The target was an alpha/beta hydrolase family protein from Bacillus.

Target sequence: MGGFISSGAFIKDSKIDALININGSGAWITSEEVFQKQGSNISNEIHMIRKMDPIQSIERIHNRPMLLLHGASDTVISPLGQQTFYEKVQSHYQNTPSNITFMLYQNINHSISISMIEKVVNWLDEQFILHS

Starting minibinder sequence: MRRVRVKRERRRGREARPELRREGEIPSDFSPRERVEIVVAVLVDLLADRFPNLEFSVEVNDDPENLSLLVGPDPDLPRPRVR

All structures and effects on binding described here were predicted by a computational model rather than measured.

## L43F/L47Q

In the binder's first helix, L43 grazed target I117 and V120, and L47 packed against target L124. With L43F/L47Q, the binder was predicted to bind much less tightly than the starting design, which remained the reference. The model could not place the variant reliably. A bulky ring and a polar amide may have fitted this hydrophobic target helix poorly.

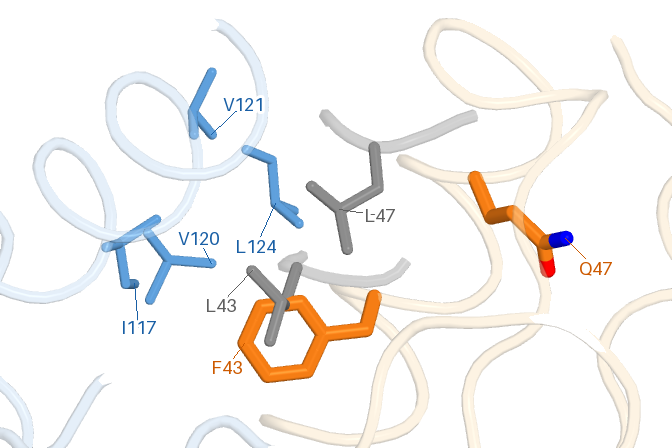
L43F/L47Q laid onto the earlier pose near target I117, V120, V121 and L124, with old side chains gray, new ones orange and target residues blue. Throughout, dashed lines are the polar contacts of just the one model drawn; a bond that most other predictions lack is treated as absent in the text.

## R50P/D62P/D63P/S68K

Binder R50 packed on target V121 and formed a salt bridge with D125. Binder D62 had no stable contact, while D63 and S68 hydrogen-bonded to target H110 and N21, respectively. The R50P/D62P/D63P/S68K change severely hurt predicted binding. No reliable pose emerged; the prolines could have distorted the backbone, and three polar contacts were put at risk together.

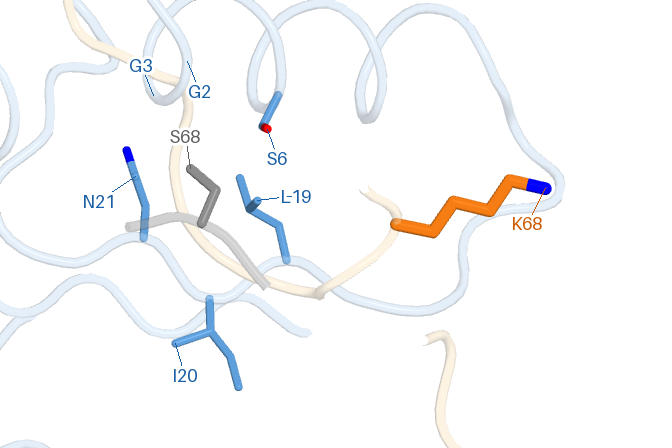
S68K laid onto the earlier pose near target S6, L19, I20 and N21.

## L47V/D63F/E65N/N66L

Binder L47 touched target L124, and D63 touched H110. In the binder's third strand, E65 hydrogen-bonded to target N23 and I112, and N66 packed on I77. By the model's reckoning, L47V/D63F/E65N/N66L was a weaker binder than the reference. Its position was uncertain, so the contacts offered no explanation.

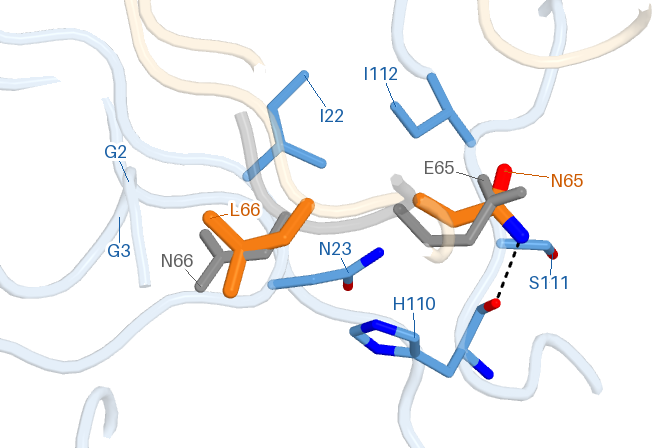
N66L and E65N near target N23, H110, S111 and I112.

## L43V

Binder L43 lay just within reach of target I117 and V120. L43V made predicted binding weaker. Valine kept no stable contact, and binder V39 lost target I112, although binder N66 gained hydrogen bonds to the target backbone. The shorter side chain probably could not reach the target helix.

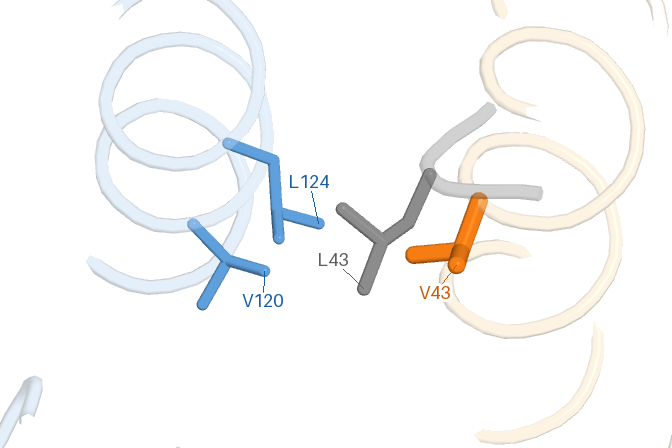
L43V near target V120 and L124, with the old binder laid onto the new pose.

## D62V/V71T

Binder D62 made no lasting contact, whereas V71 paired its backbone with target D17 and A18 and packed on A18 and F128. With D62V/V71T, the modelled binder bound far less tightly. It had no well-defined pose. Threonine resembles valine in shape, so its hydroxyl may have been unwelcome in a nonpolar site, though D62V could also have contributed.

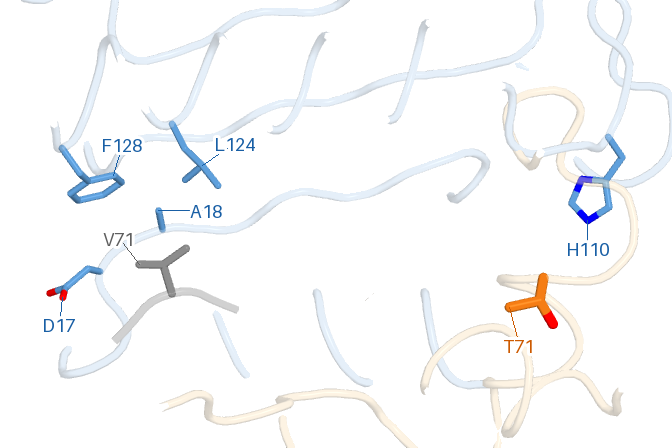
V71T laid onto the earlier pose near target D17, A18 and F128.

## N61D/P64Q

Binder N61, in the second strand, packed on target G2, and P64, in the following loop, brushed I112. The N61D/P64Q change helped predicted binding, and this variant became the reference. D61 hydrogen-bonded to the backbone of target M1, and Q64 lightly touched M1, V76, I77 and H110. Binder F51 and F56 gained packing on target I129 and L124, respectively, while D63 released H110. The carboxylate may have suited the target's amino terminus, or removing proline may have relaxed the loop.

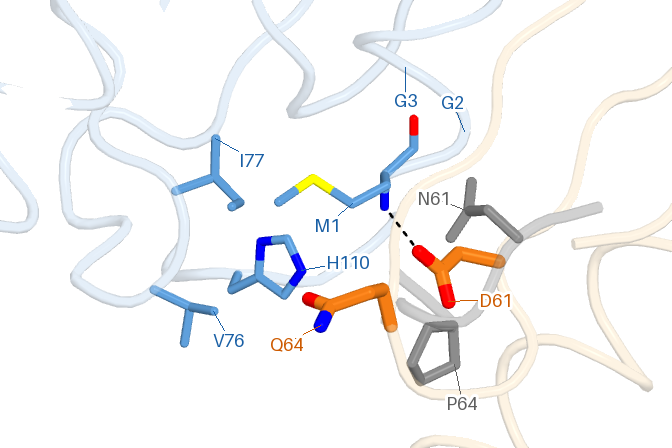
N61D/P64Q near target M1, G2, V76, I77 and H110.

## F51P

Binder F51, just past the first helix, packed on target V121, L124, D125 and I129. The model rated F51P a much weaker binder than the reference. Proline only skimmed target I129, suggesting that a large side chain was needed to cover this patch.

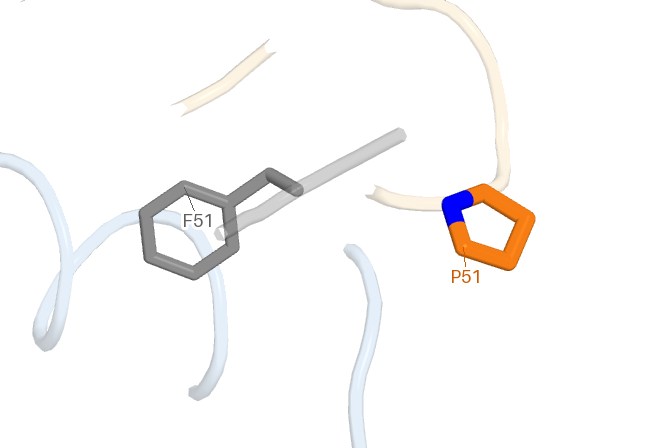
F51P, with the old binder laid onto the new pose.

## R50K/L67Y/L69F/G72A

Binder R50 formed a salt bridge with target D125. Binder L67 and L69 paired their backbones with target I22 and I20, and G72 barely reached D17. R50K/L67Y/L69F/G72A made computed binding much weaker. The model found no convincing arrangement, possibly because two aromatic rings crowded the paired strands.

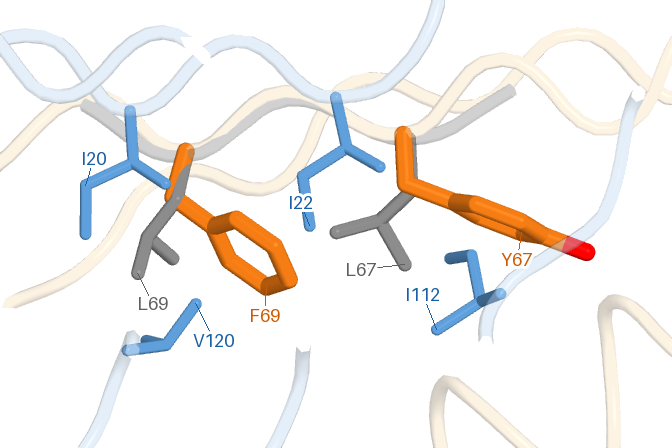
L69F and L67Y near target I20, I22, I112 and V120.

## I26R/Q64E

Binder I26 grazed target I112 and I114, and Q64 grazed M1, V76, I77 and H110. With I26R/Q64E, the binder was expected to bind about as tightly, and the reference was kept. R26 had no stable contact, while E64 packed on target I77. Hydrogen bonds were both gained and lost elsewhere, and both loop positions seemed to tolerate a charge.

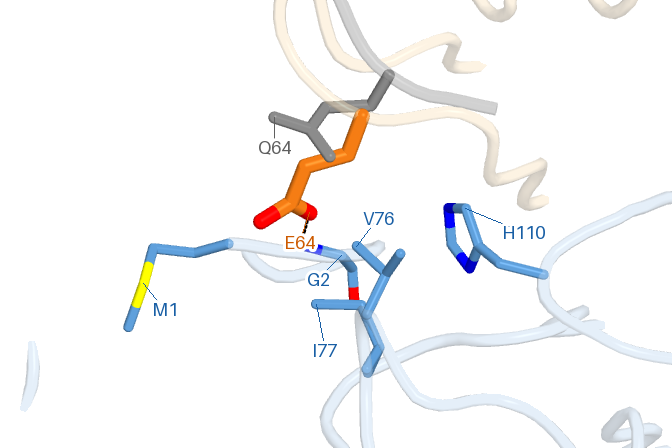
Q64E near target M1, V76, I77 and H110.

## R50V/L54Y/D61E/L69N

Binder R50 paired with target D125, L54 packed on F128, D61 hydrogen-bonded to M1, and L69 lay against I20. The R50V/L54Y/D61E/L69N change greatly hurt predicted binding. No dependable pose was obtained. Removing the positive charge and placing a polar amide against target I20 were both plausible causes.

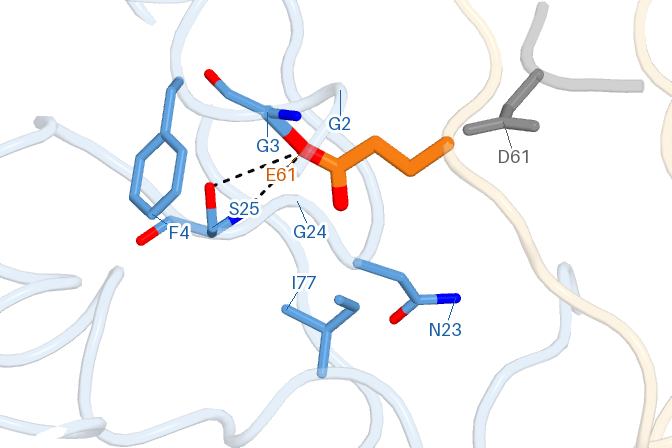
D61E near target G2, G3, F4 and N23.

## F51N

The ring of binder F51 covered target V121, L124, D125 and I129. By the model's estimate, F51N was a weaker binder than the reference. N51 packed only on target L130, and binder F56 lost L124, although L43 and L47 gained helix contacts. Like proline, asparagine apparently could not replace the broad nonpolar surface of phenylalanine.

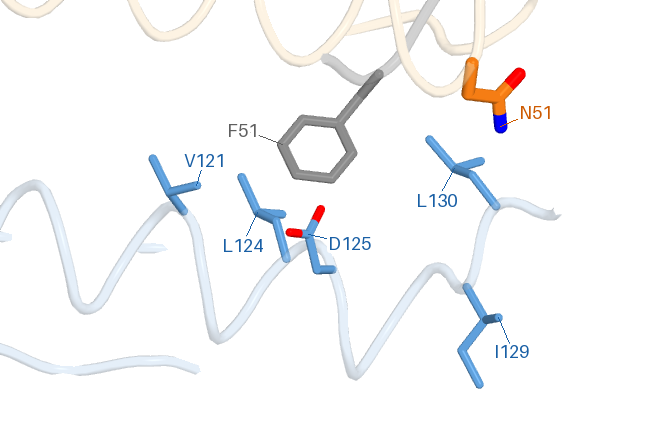
F51N near target V121, L124, D125, I129 and L130.

## R50K/N66H

Binder R50 formed its salt bridge with target D125, while N66 hydrogen-bonded to the backbone of G2 and G3 and packed on N23. R50K/N66H made little difference to predicted binding and was not carried forward. K50 packed on target V121 without the salt bridge, and H66 kept the bond to G3 while packing on G2, G3 and N23. Added packing may have offset the lost polar contacts.

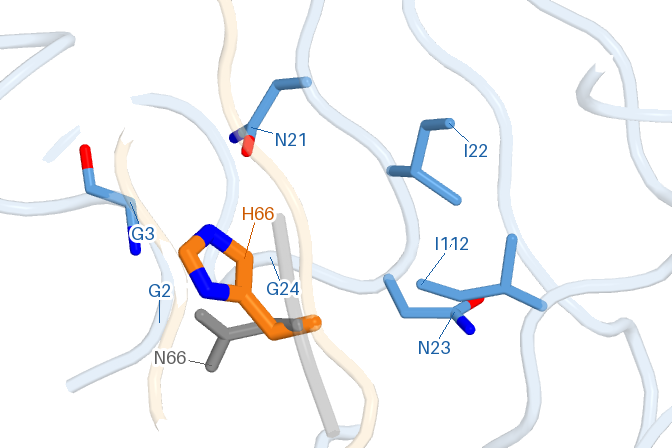
N66H near target G2, G3 and N23.

## E65L

Binder E65 packed on target H110 and hydrogen-bonded to it through the backbone. With E65L, the binder was predicted to bind more tightly, and this variant became the reference. L65 only brushed target H110, and no contact was gained, so the contacts did not explain the improvement. Leucine may have avoided the cost of partly burying a charge.

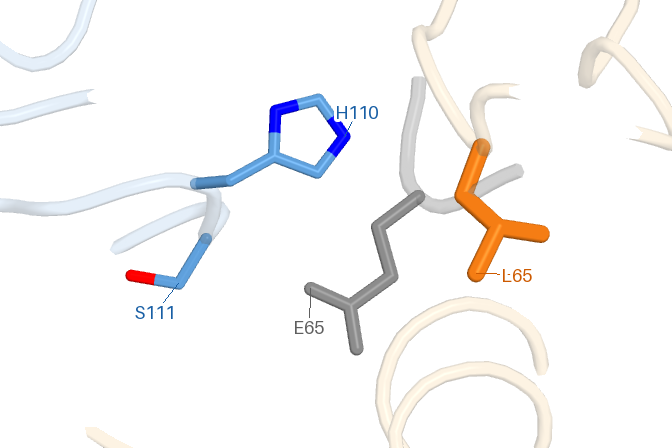
E65L near target H110 and S111.

## E23W/N66Q/L67M/L69F

Binder E23, in a loop, grazed target I114, and N66 packed on N23 and G24. Binder L67 packed on target I22 and I112, and L69 on I20. The E23W/N66Q/L67M/L69F change sharply hurt modelled binding. W23 reached target I114 and I117, Q66 hydrogen-bonded to G3, and the strand pairing persisted, but M67 no longer packed on I22. The contacts hardly explained so large a loss, though both variants replacing L67 and L69 together fared poorly.

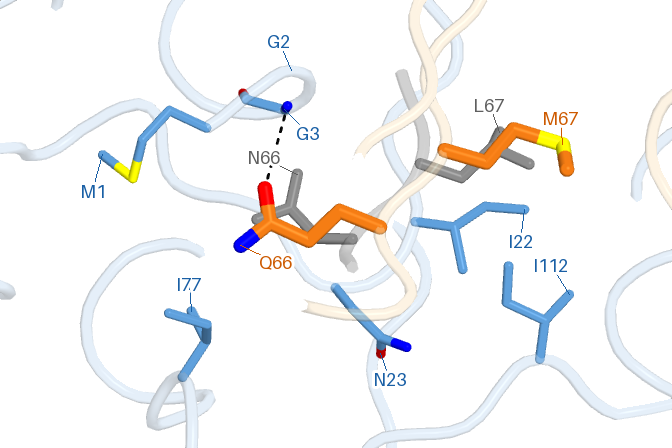
N66Q and L67M near target G3, I22, N23 and I112.

## F51I/Q64Y

Binder F51 packed on target V121, L124, D125 and I129, while Q64 packed on I77 and made a backbone hydrogen bond to H110. The model judged F51I/Q64Y a far weaker binder than the reference. I51 retained only target L124 and D125, and Y64 had no stable contact. Either loss could have mattered, but the result agreed with a preference for phenylalanine at binder position 51.

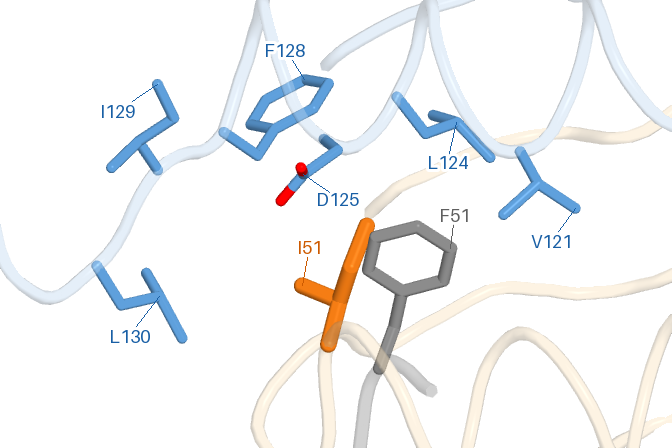
F51I near target V121, L124, D125 and I129.

## L65T/V71S

Binder L65 lightly touched target H110, and V71 packed on D17, A18 and F128. L65T/V71S made predicted binding much weaker. The variant could not be positioned with confidence. As with V71T, a hydroxyl in this nonpolar site was a likely cause, although neither mutation was tested alone.

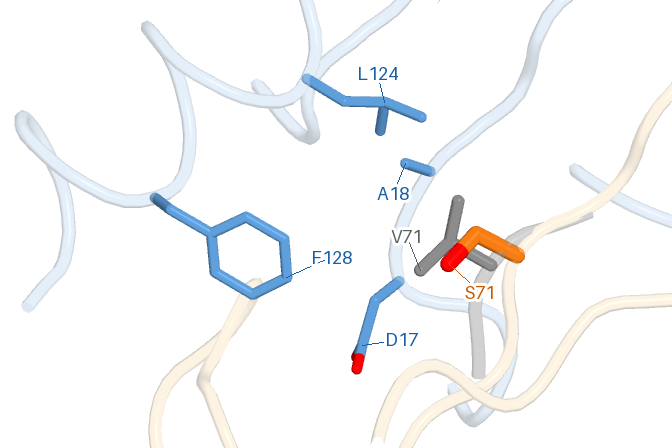
V71S near target D17, A18, L124 and F128.

## I26L/I38L/V39A/G72V

Binder I26 and I38 had no stable contacts, V39 in the first helix packed on target I112 and I117, and G72 grazed D17. With I26L/I38L/V39A/G72V, the binder was computed to bind more tightly, and this variant became the reference. The pose shifted: A39 kept target I112, V72 brushed I16, and the two new leucines made no lasting contact. Binder L43 gained target V120, and F51 and L54 moved onto L130, while the salt bridge from R50 was lost. The smaller alanine may have let the helix settle differently, but no variant isolated its effect.

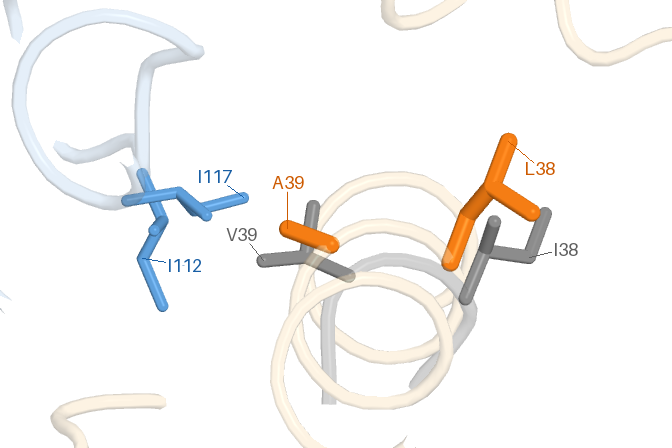
V39A and I38L near target I112 and I117.

## P73Y

Binder P73, just after the third strand, packed on target K15. The P73Y change hurt predicted binding. Y73 packed on target F128 and made a backbone hydrogen bond to D17. Binder R50 regained its salt bridge, but L43, R50 and F51 lost packing on target I117, V121 and L130, respectively. The large ring may have disturbed the seating of the binder's helix.

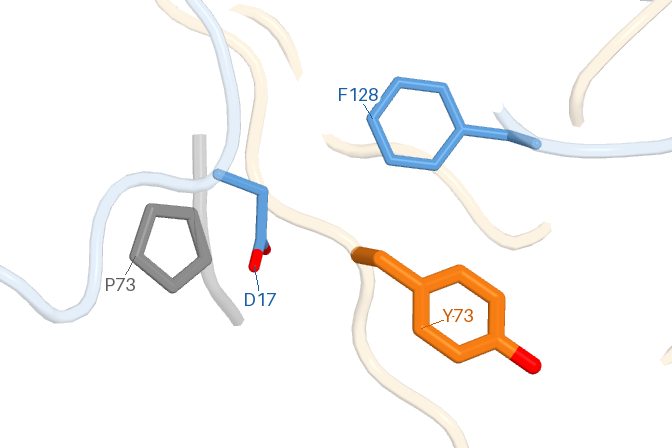
P73Y near target D17 and F128, with the old binder laid onto the new pose.

## E23L

Binder E23 had no stable contact in the reference. By the model's reckoning, E23L was about as good a binder, and it was not adopted. L23 packed on target I114 and binder L70 gained F10, but binder L43 lost I117. These changes may have cancelled out.

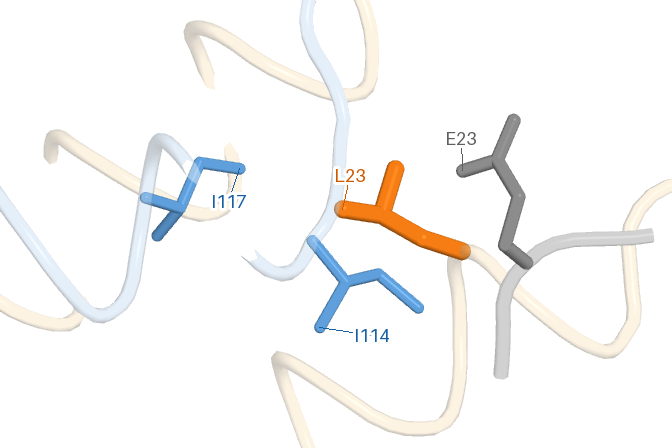
E23L near target I114 and I117, with the old binder laid onto the new pose.

## Final design and target preferences

The best design carried I26L/I38L/V39A/N61D/P64Q/E65L/G72V. It had a confidently modelled interface and was predicted to bind far better than the starting design.

Final sequence: MRRVRVKRERRRGREARPELRREGELPSDFSPRERVELAVAVLVDLLADRFPNLEFSVEVDDDQLNLSLLVVPDPDLPRPRVR

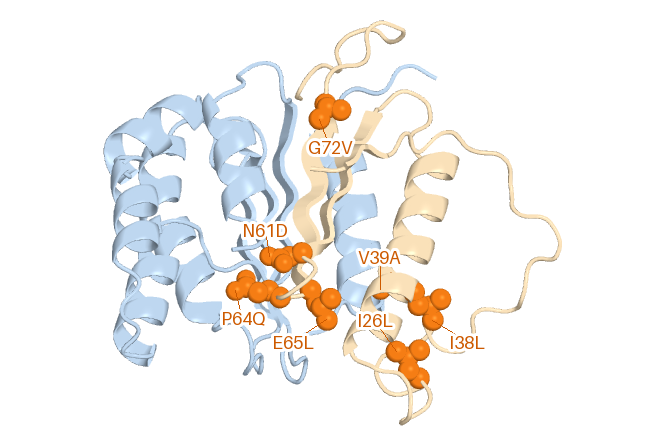
The final complex, with the target pale blue, the binder pale orange and side chains that differ from the start as orange spheres.

The predictions favored a binder strand paired with target residues D17 to I22, with aliphatic side chains at binder L67, L69 and V71. They also favored hydrophobic coverage of target I112 and the helix bearing I117, V120, V121 and L124. Binder A39, V42, L43, L46, F51 and F56 supplied this, with single mutations supporting leucine at 43 and phenylalanine at 51.

At the edges, the favored design used polar side chains at binder E59, D61, N66 and S68 to hydrogen-bond to target S6, G2, G3 and N21, respectively. It preferred leucine to glutamate at binder position 65, and its tail, R79 to R83, lay against target K15, D17 and D125 to I129. The salt bridge from binder R50 to target D125 appeared dispensable.

The predictions argued against shortening binder L43, replacing F51 with a smaller residue, or exchanging P73 for tyrosine. Less certainly, because other mutations accompanied them, they disfavored polar residues at binder positions 47, 69 and 71, and aromatic rings at 67 and 69.